# Side-chain edits in a minibinder against aminobenzoyl-glutamate utilization protein A

A phenylalanine on one strand of the target, aminobenzoyl-glutamate utilization protein A from Enterobacteriaceae, lay at the center of the site, surrounded by several strands of a 63-residue minibinder. All structures and binding effects described here were inferred by computation, not observed.

Target sequence: MESLNQFVNSLAPKLSHWRRDFHHYAESGWVEFRTATLVAEELHQLGYSLALGREVVNESSRMGLPDEFTLQREFERARQQGALAQWIAAFEGGFTGIVATLDTGRPGPVMAFRVDMDALDLSEEQDVSHRPYRDGFASCNAGMMHACGHDGHTAIGLGAGALPLNSSSPDYMASSN

Starting binder sequence: MIYFFDDGIHVYTYSDDDKYYLESRDKNGGKFVLTLSLDDDDDVKLSASSDFSSVGKKKIFIF

A model of the two together, with the target as the first chain:
Amino acid sequence: MESLNQFVNSLAPKLSHWRRDFHHYAESGWVEFRTATLVAEELHQLGYSLALGREVVNESSRMGLPDEFTLQREFERARQQGALAQWIAAFEGGFTGIVATLDTGRPGPVMAFRVDMDALDLSEEQDVSHRPYRDGFASCNAGMMHACGHDGHTAIGLGAGALPLNSSSPDYMASSN
Amino acid sequence: MIYFFDDGIHVYTYSDDDKYYLESRDKNGGKFVLTLSLDDDDDVKLSASSDFSSVGKKKIFIF
Repeated sequence: MESLNQFVNSLAPKLSHWRRDFHHYAESGWVEFRTATLVAEELHQLGYSLALGREVVNESSRMGLPDEFTLQREFERARQQGALAQWIAAFEGGFTGIVATLDTGRPGPVMAFRVDMDALDLSEEQDVSHRPYRDGFASCNAGMMHACGHDGHTAIGLGAGALPLNSSSPDYMASSN
Repeated sequence: MIYFFDDGIHVYTYSDDDKYYLESRDKNGGKFVLTLSLDDDDDVKLSASSDFSSVGKKKIFIF
């Protein structure tokens, strides 16, 4: 019987692509418009039910929100960088949160995962000693960089979303629901 | 980073060196861990461990 580890390693090329893409298009907190649309689309394609934006982000509890000019500028920037049109409106105003739920129809535990999508407000090094720059995936968004590894966490979040729901079966390459 | 849910579910995201961890623990202490490792060529390797033998009733992701 193929192991859970054999299955997860089959996802490695896809997760590598996602990590580098999220790194290249790094987005700080409250302006993760592009990142959020890509996450929403992937989880939707996997059969998750989605709650987005104002449905899951409490407006009065938001801290460190950029001003309205910044929110509007970054919304348009994300659109120009390929944020998905079918999802982006839900995040307008900086409501860049997602709750995705999959009911399997099977008995067993509830599994929950929390993933932060935000980059930091930092300028990325542009030197060949810095691998993202050398390999062509350094952030193209001036002043926004994934220096805390949330690009990697977002990628493994999507990877965990794609996993079959039984750890001992290779037949779970696709959604079991 | 550690997050808590009402029904005793704990979730963890953390990293060290070239590894990134995503962990979920249920109310009984059973856990699922997915690890992303980067090698010297920045190639991704994944490993997973689970205390669960079933697909689980429900998966919830909060981004």

## Strand 6 and the target's sheet

The first mutant carried K58L. Binder K58 had rested against target T101 and V110, pairing its backbone with M111. The variant showed far better predicted binding and became the best design so far.

The pose shifted, and L58 contacted target Y48, M111, F113 and P164 while pairing with L102. Strand 6 appeared to have slipped by one residue, with binder K57 taking over the former role of K58. Leucine probably favored this register because it can occupy a hydrophobic pocket without burying a charge.

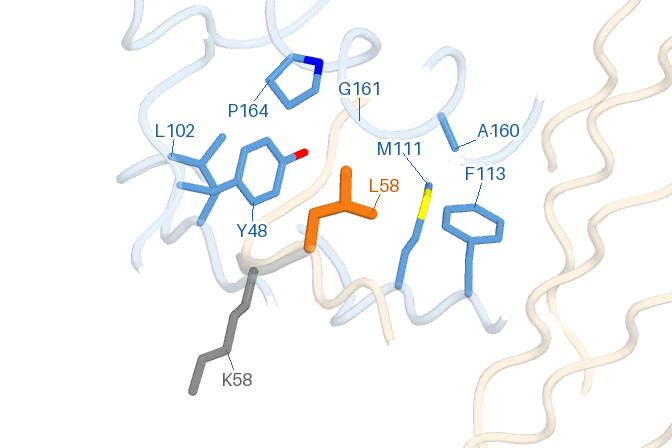
K58L near target Y48, M111, F113 and P164, with the old side chain gray, the new one orange and target residues blue. In every panel, a dashed line is a polar contact in that particular model; only those that persist from model to model count as bonds in the text.

## Strands 1 and 5

In Y3L+D42N, the replaced tyrosine had touched target R114 and hydrogen-bonded to D116, and the aspartate had formed salt bridges with R19 and R20. Predicted affinity was neither gained nor lost, and the pair was dropped. L3 retained the R114 contact, while N42 made only a hydrogen bond to R19. The salt bridges may have contributed little, as is common when water competes for charged groups.

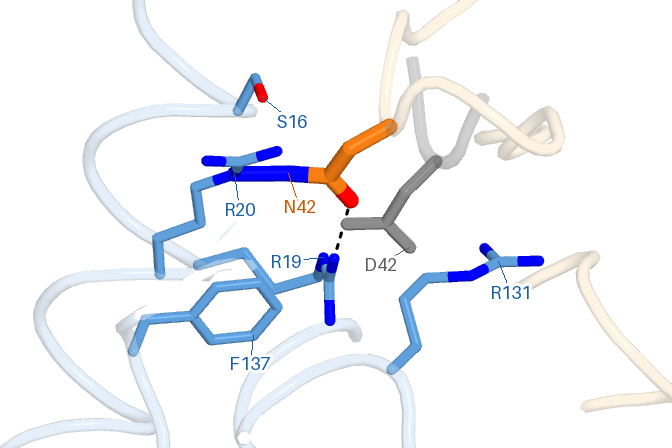
D42N beside target R19, R20 and R131.

F5I replaced a ring that only grazed target A112. Modelled affinity was similar to that of the best design so far, so F5 stayed. Isoleucine was just as marginal a contact, which likely explains the indifference.

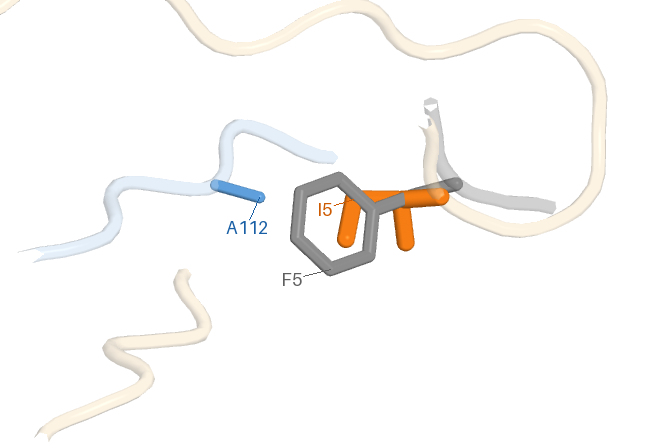
F5I near target A112.

Binder A48, changed in A48P, had lain against target L4 and V8 with a backbone hydrogen bond to N5. The mutant was predicted to bind about as tightly and was not kept. Proline, which has no amide hydrogen, held both hydrophobic contacts but lost the bond, suggesting that this bond was dispensable.

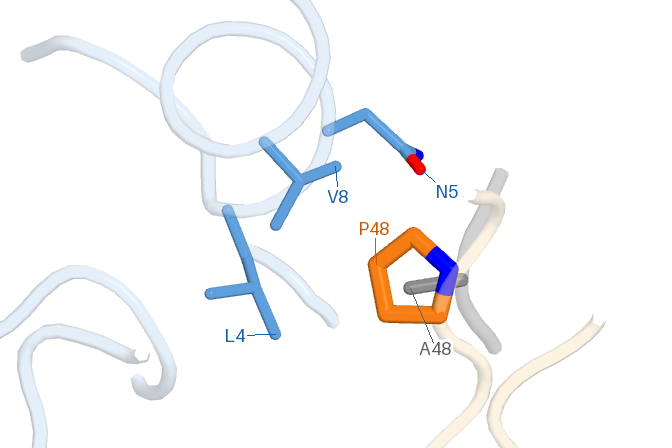
A48P beside target L4, N5 and V8.

## Strands 6 and 2 around target R114

F61L altered a residue that touched target V99 and R114 and paired with the F113 and V115 backbone. It made no appreciable difference to computed binding, and F61 remained. Leucine reproduced all these contacts, so an aromatic ring seemed unnecessary.

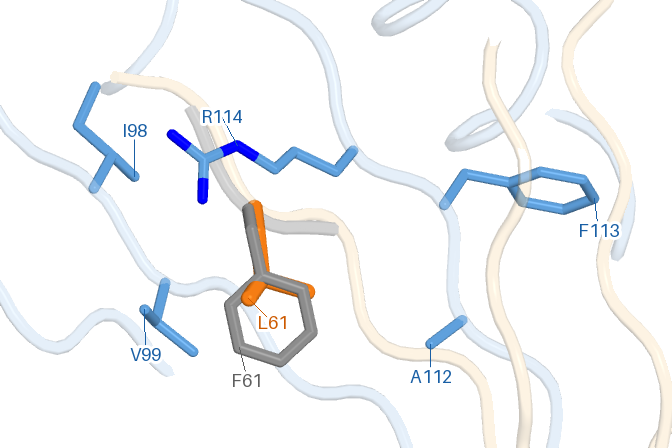
F61L among target V99, F113 and R114.

T13V removed a hydroxyl from a threonine that hydrogen-bonded to the target R114 backbone and touched H153. This edit loosened predicted binding and was discarded. Valine contacted both residues but could not form the bond, and binder Y14 also lost its backbone bond to H153. Because valine and threonine are nearly the same shape, the missing hydroxyl was the likeliest cause.

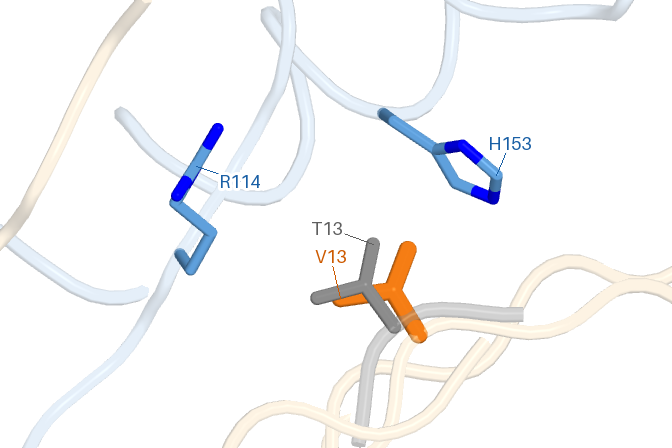
T13V beside target R114 and H153.

## The surface around target M111 and F113

The next mutant was H10K+F32L. Binder H10 had no stable target contact, whereas F32 lay against target M111, F113 and L163. The variant showed better predicted binding, and both edits were carried forward.

K10 remained without a steady partner, and L32 touched F113 and L163. Elsewhere, binder D26 reached target M111, binder S54 reached R106, and binder K57 formed a salt bridge with D103. The smaller leucine may have let its neighbors settle, but neither edit was tested alone.

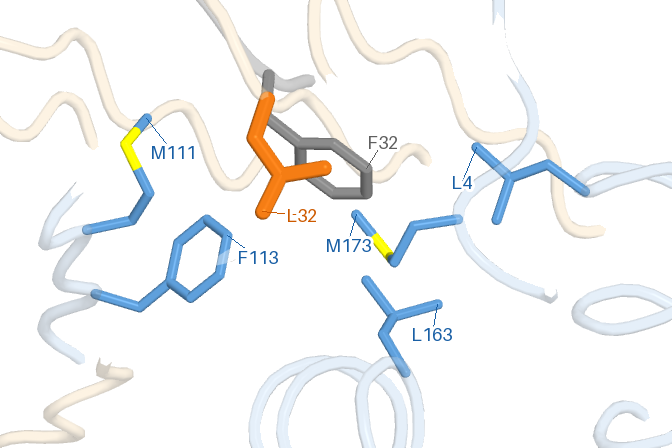
F32L beside target M111, F113 and L163.

K59E reversed the charge of a residue that touched target T101 and paired with the M111 and F113 backbone. Predicted affinity was essentially unchanged, and K59 was retained. Glutamate kept these contacts, consistent with a position that acts mainly through its backbone. The salt bridge from binder K57 to target D103 disappeared without evident cost.

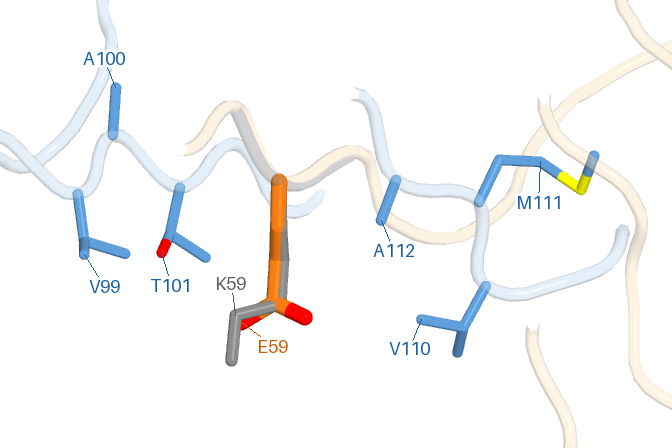
K59E near target T101, M111 and A112.

K57R+K59E combined the same reversal with an edit to K57, which had touched target T101 and V110, bridged to D103 and paired with P109 and M111. Modelled affinity was similar to that of the best design so far, and neither edit was adopted. R57 preserved the lysine's interactions and leaned on D103, while E59 kept only its backbone pairing. Either basic residue apparently served at position 57.

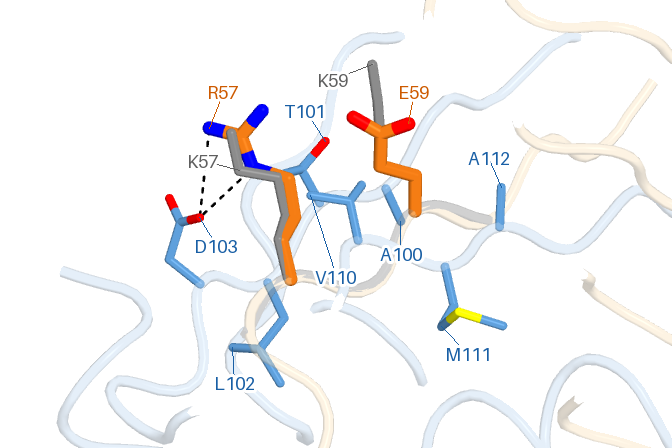
K57R+K59E near target T101, D103, V110 and M111.

## Strands 3 and 1 near target H153 and D116

In L22W+R25M, the original leucine had nestled among target F113, V115 and I156, and the arginine had only brushed M111. The mutant was predicted to bind far more loosely and was rejected.

W22 kept the leucine's partners, reached H153 and hydrogen-bonded to the R114 backbone, while M25 stayed peripheral. However, binder T13 and Y14 lost their interactions with H153. The bulky indole may have crowded its neighbors, although a cost from R25M could not be excluded.

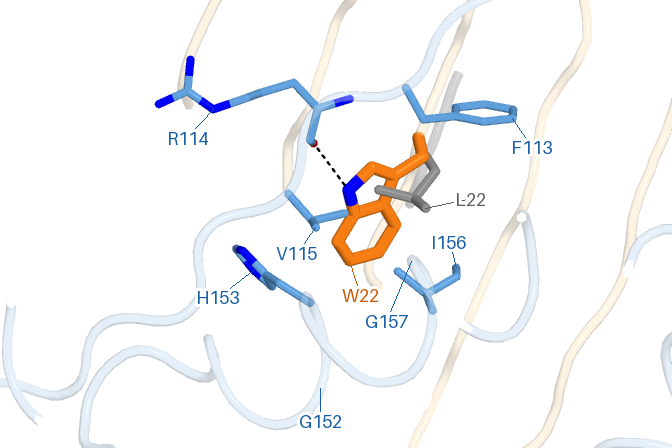
L22W among target F113, V115, H153 and I156.

Y3E+Y21I replaced two binder tyrosines, the first resting on target R114 and the second scarcely reaching H153. The pair brought a gain in computed binding and gave the new best design so far.

E3 had no steady target contact, and I21 was still marginal. Instead, binder I2, F4 and I9 gained contacts with target D116, R114 and M111, respectively. Strand 1 may have reseated, but the edited residues' own contacts did not explain the gain, and neither could be credited separately.

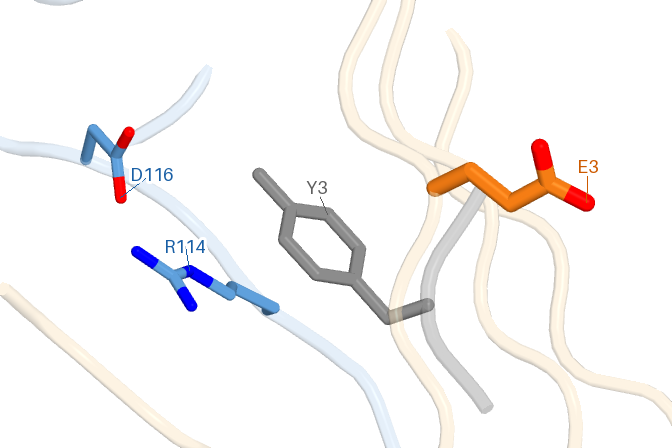
Y3E near target R114 and D116.

L22I+I60A changed the leucine lying among target F113, V115 and I156, along with an isoleucine that touched Y48 and paired with A100. These edits loosened predicted binding and were not kept. I22 had the same partners as leucine, whereas A60 kept its backbone pairing but no longer reached Y48. Lost hydrophobic contact was a plausible cause, though the branching of I22 might also have fitted poorly.

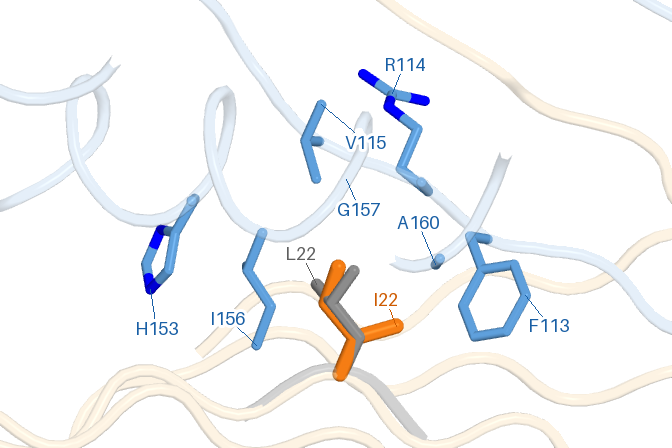
L22I among target F113, V115 and I156.

## The loop before strand 6

G56T added a side chain to a glycine whose backbone bonded to target T104, G108 and P109. The variant showed about the same predicted binding, so glycine stayed. Threonine contacted P107, G108 and V110 and hydrogen-bonded to the R106 backbone, but its backbone bond to G108 was lost, as was that of binder K57 to P109. Gains and losses may have cancelled.

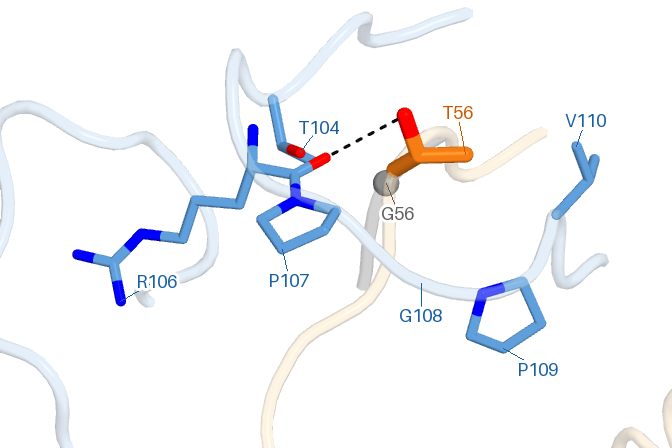
G56T beside target T104, R106, P107, G108 and P109.

S53M lengthened a residue that barely reached target Y172. Predicted affinity was neither gained nor lost, and the edit was dropped. Methionine merely skimmed S167, apparently finding no pocket to fill.

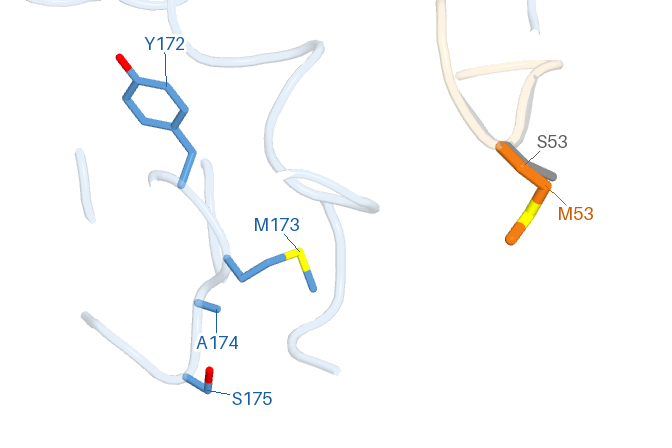
S53M near target Y172 and M173.

In F52L+V55I, the phenylalanine had covered target P109 and M111, and the valine had touched M111 with a backbone bond to T104. Modelled affinity was lower than that of the best design so far, and both edits were discarded. The new residues kept these partners and I55 added M173, but binder I2, F4 and I9 lost their contacts with target D116, R114 and M111. Local contacts did not explain the decline, which may have reflected a wider rearrangement.

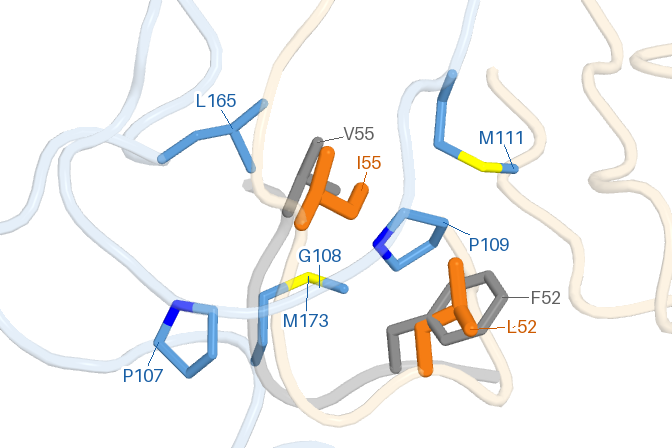
F52L+V55I near target P109, M111 and M173.

## Strand 4 and the target's helices

L34F enlarged a residue that sat against target V8, I156 and A160. The mutant was predicted to bind with much the same tightness, and L34 was retained. The ring also reached G159 and L163, suggesting that this patch had room for extra bulk but did not reward it.

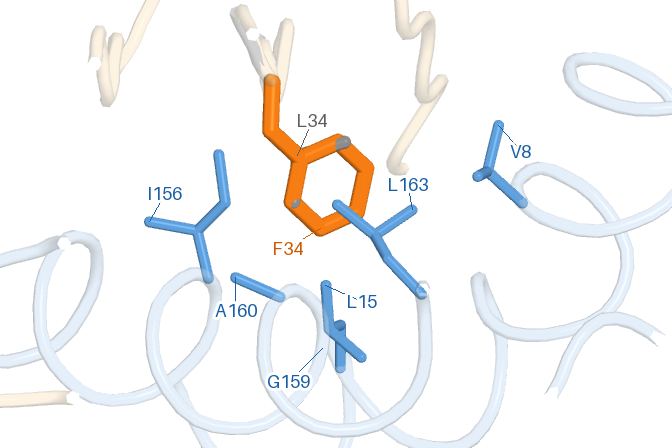
L34F among target V8, I156, G159, A160 and L163.

## What the predictions favor at this site

The best design overall carried Y3E+H10K+Y21I+F32L+K58L. Its interface was modelled with confidence, and its predicted binding was far better than that of the starting design.

Final binder sequence: MIEFFDDGIKVYTYSDDDKYILESRDKNGGKLVLTLSLDDDDDVKLSASSDFSSVGKLKIFIF

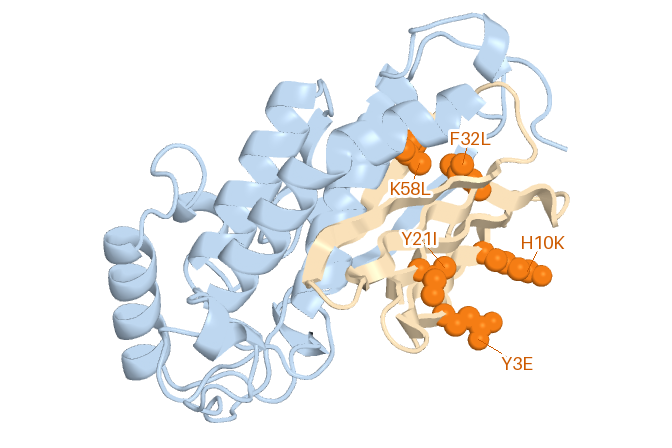
The final complex, with the target pale blue, the binder pale orange and side chains that differ from the start shown as orange spheres.

The predictions favored a binder whose strand 6 paired with the target backbone on both sides, along I98 to L102 and P109 to M117. Leucine at binder position 58, facing target M111, F113 and P164, gave the largest single-edit gain. The model also favored a hydroxyl at binder position 13 for the target R114 backbone. Evidence from paired edits supported leucines at binder positions 22 and 32 around target F113, and a substantial hydrophobic side chain at 60 against Y48. H10K and Y3E+Y21I belonged to improved mutants but formed no firm contacts themselves.

Binder positions 34 and 61 accepted either leucine or phenylalanine, 57 accepted lysine or arginine, and 59 accepted either charge. The predictions argued against T13V, F52L+V55I, L22I+I60A and especially L22W+R25M. Added contacts alone did not improve predicted binding, so side chains that fit without disturbing their neighbors appeared preferable to larger ones.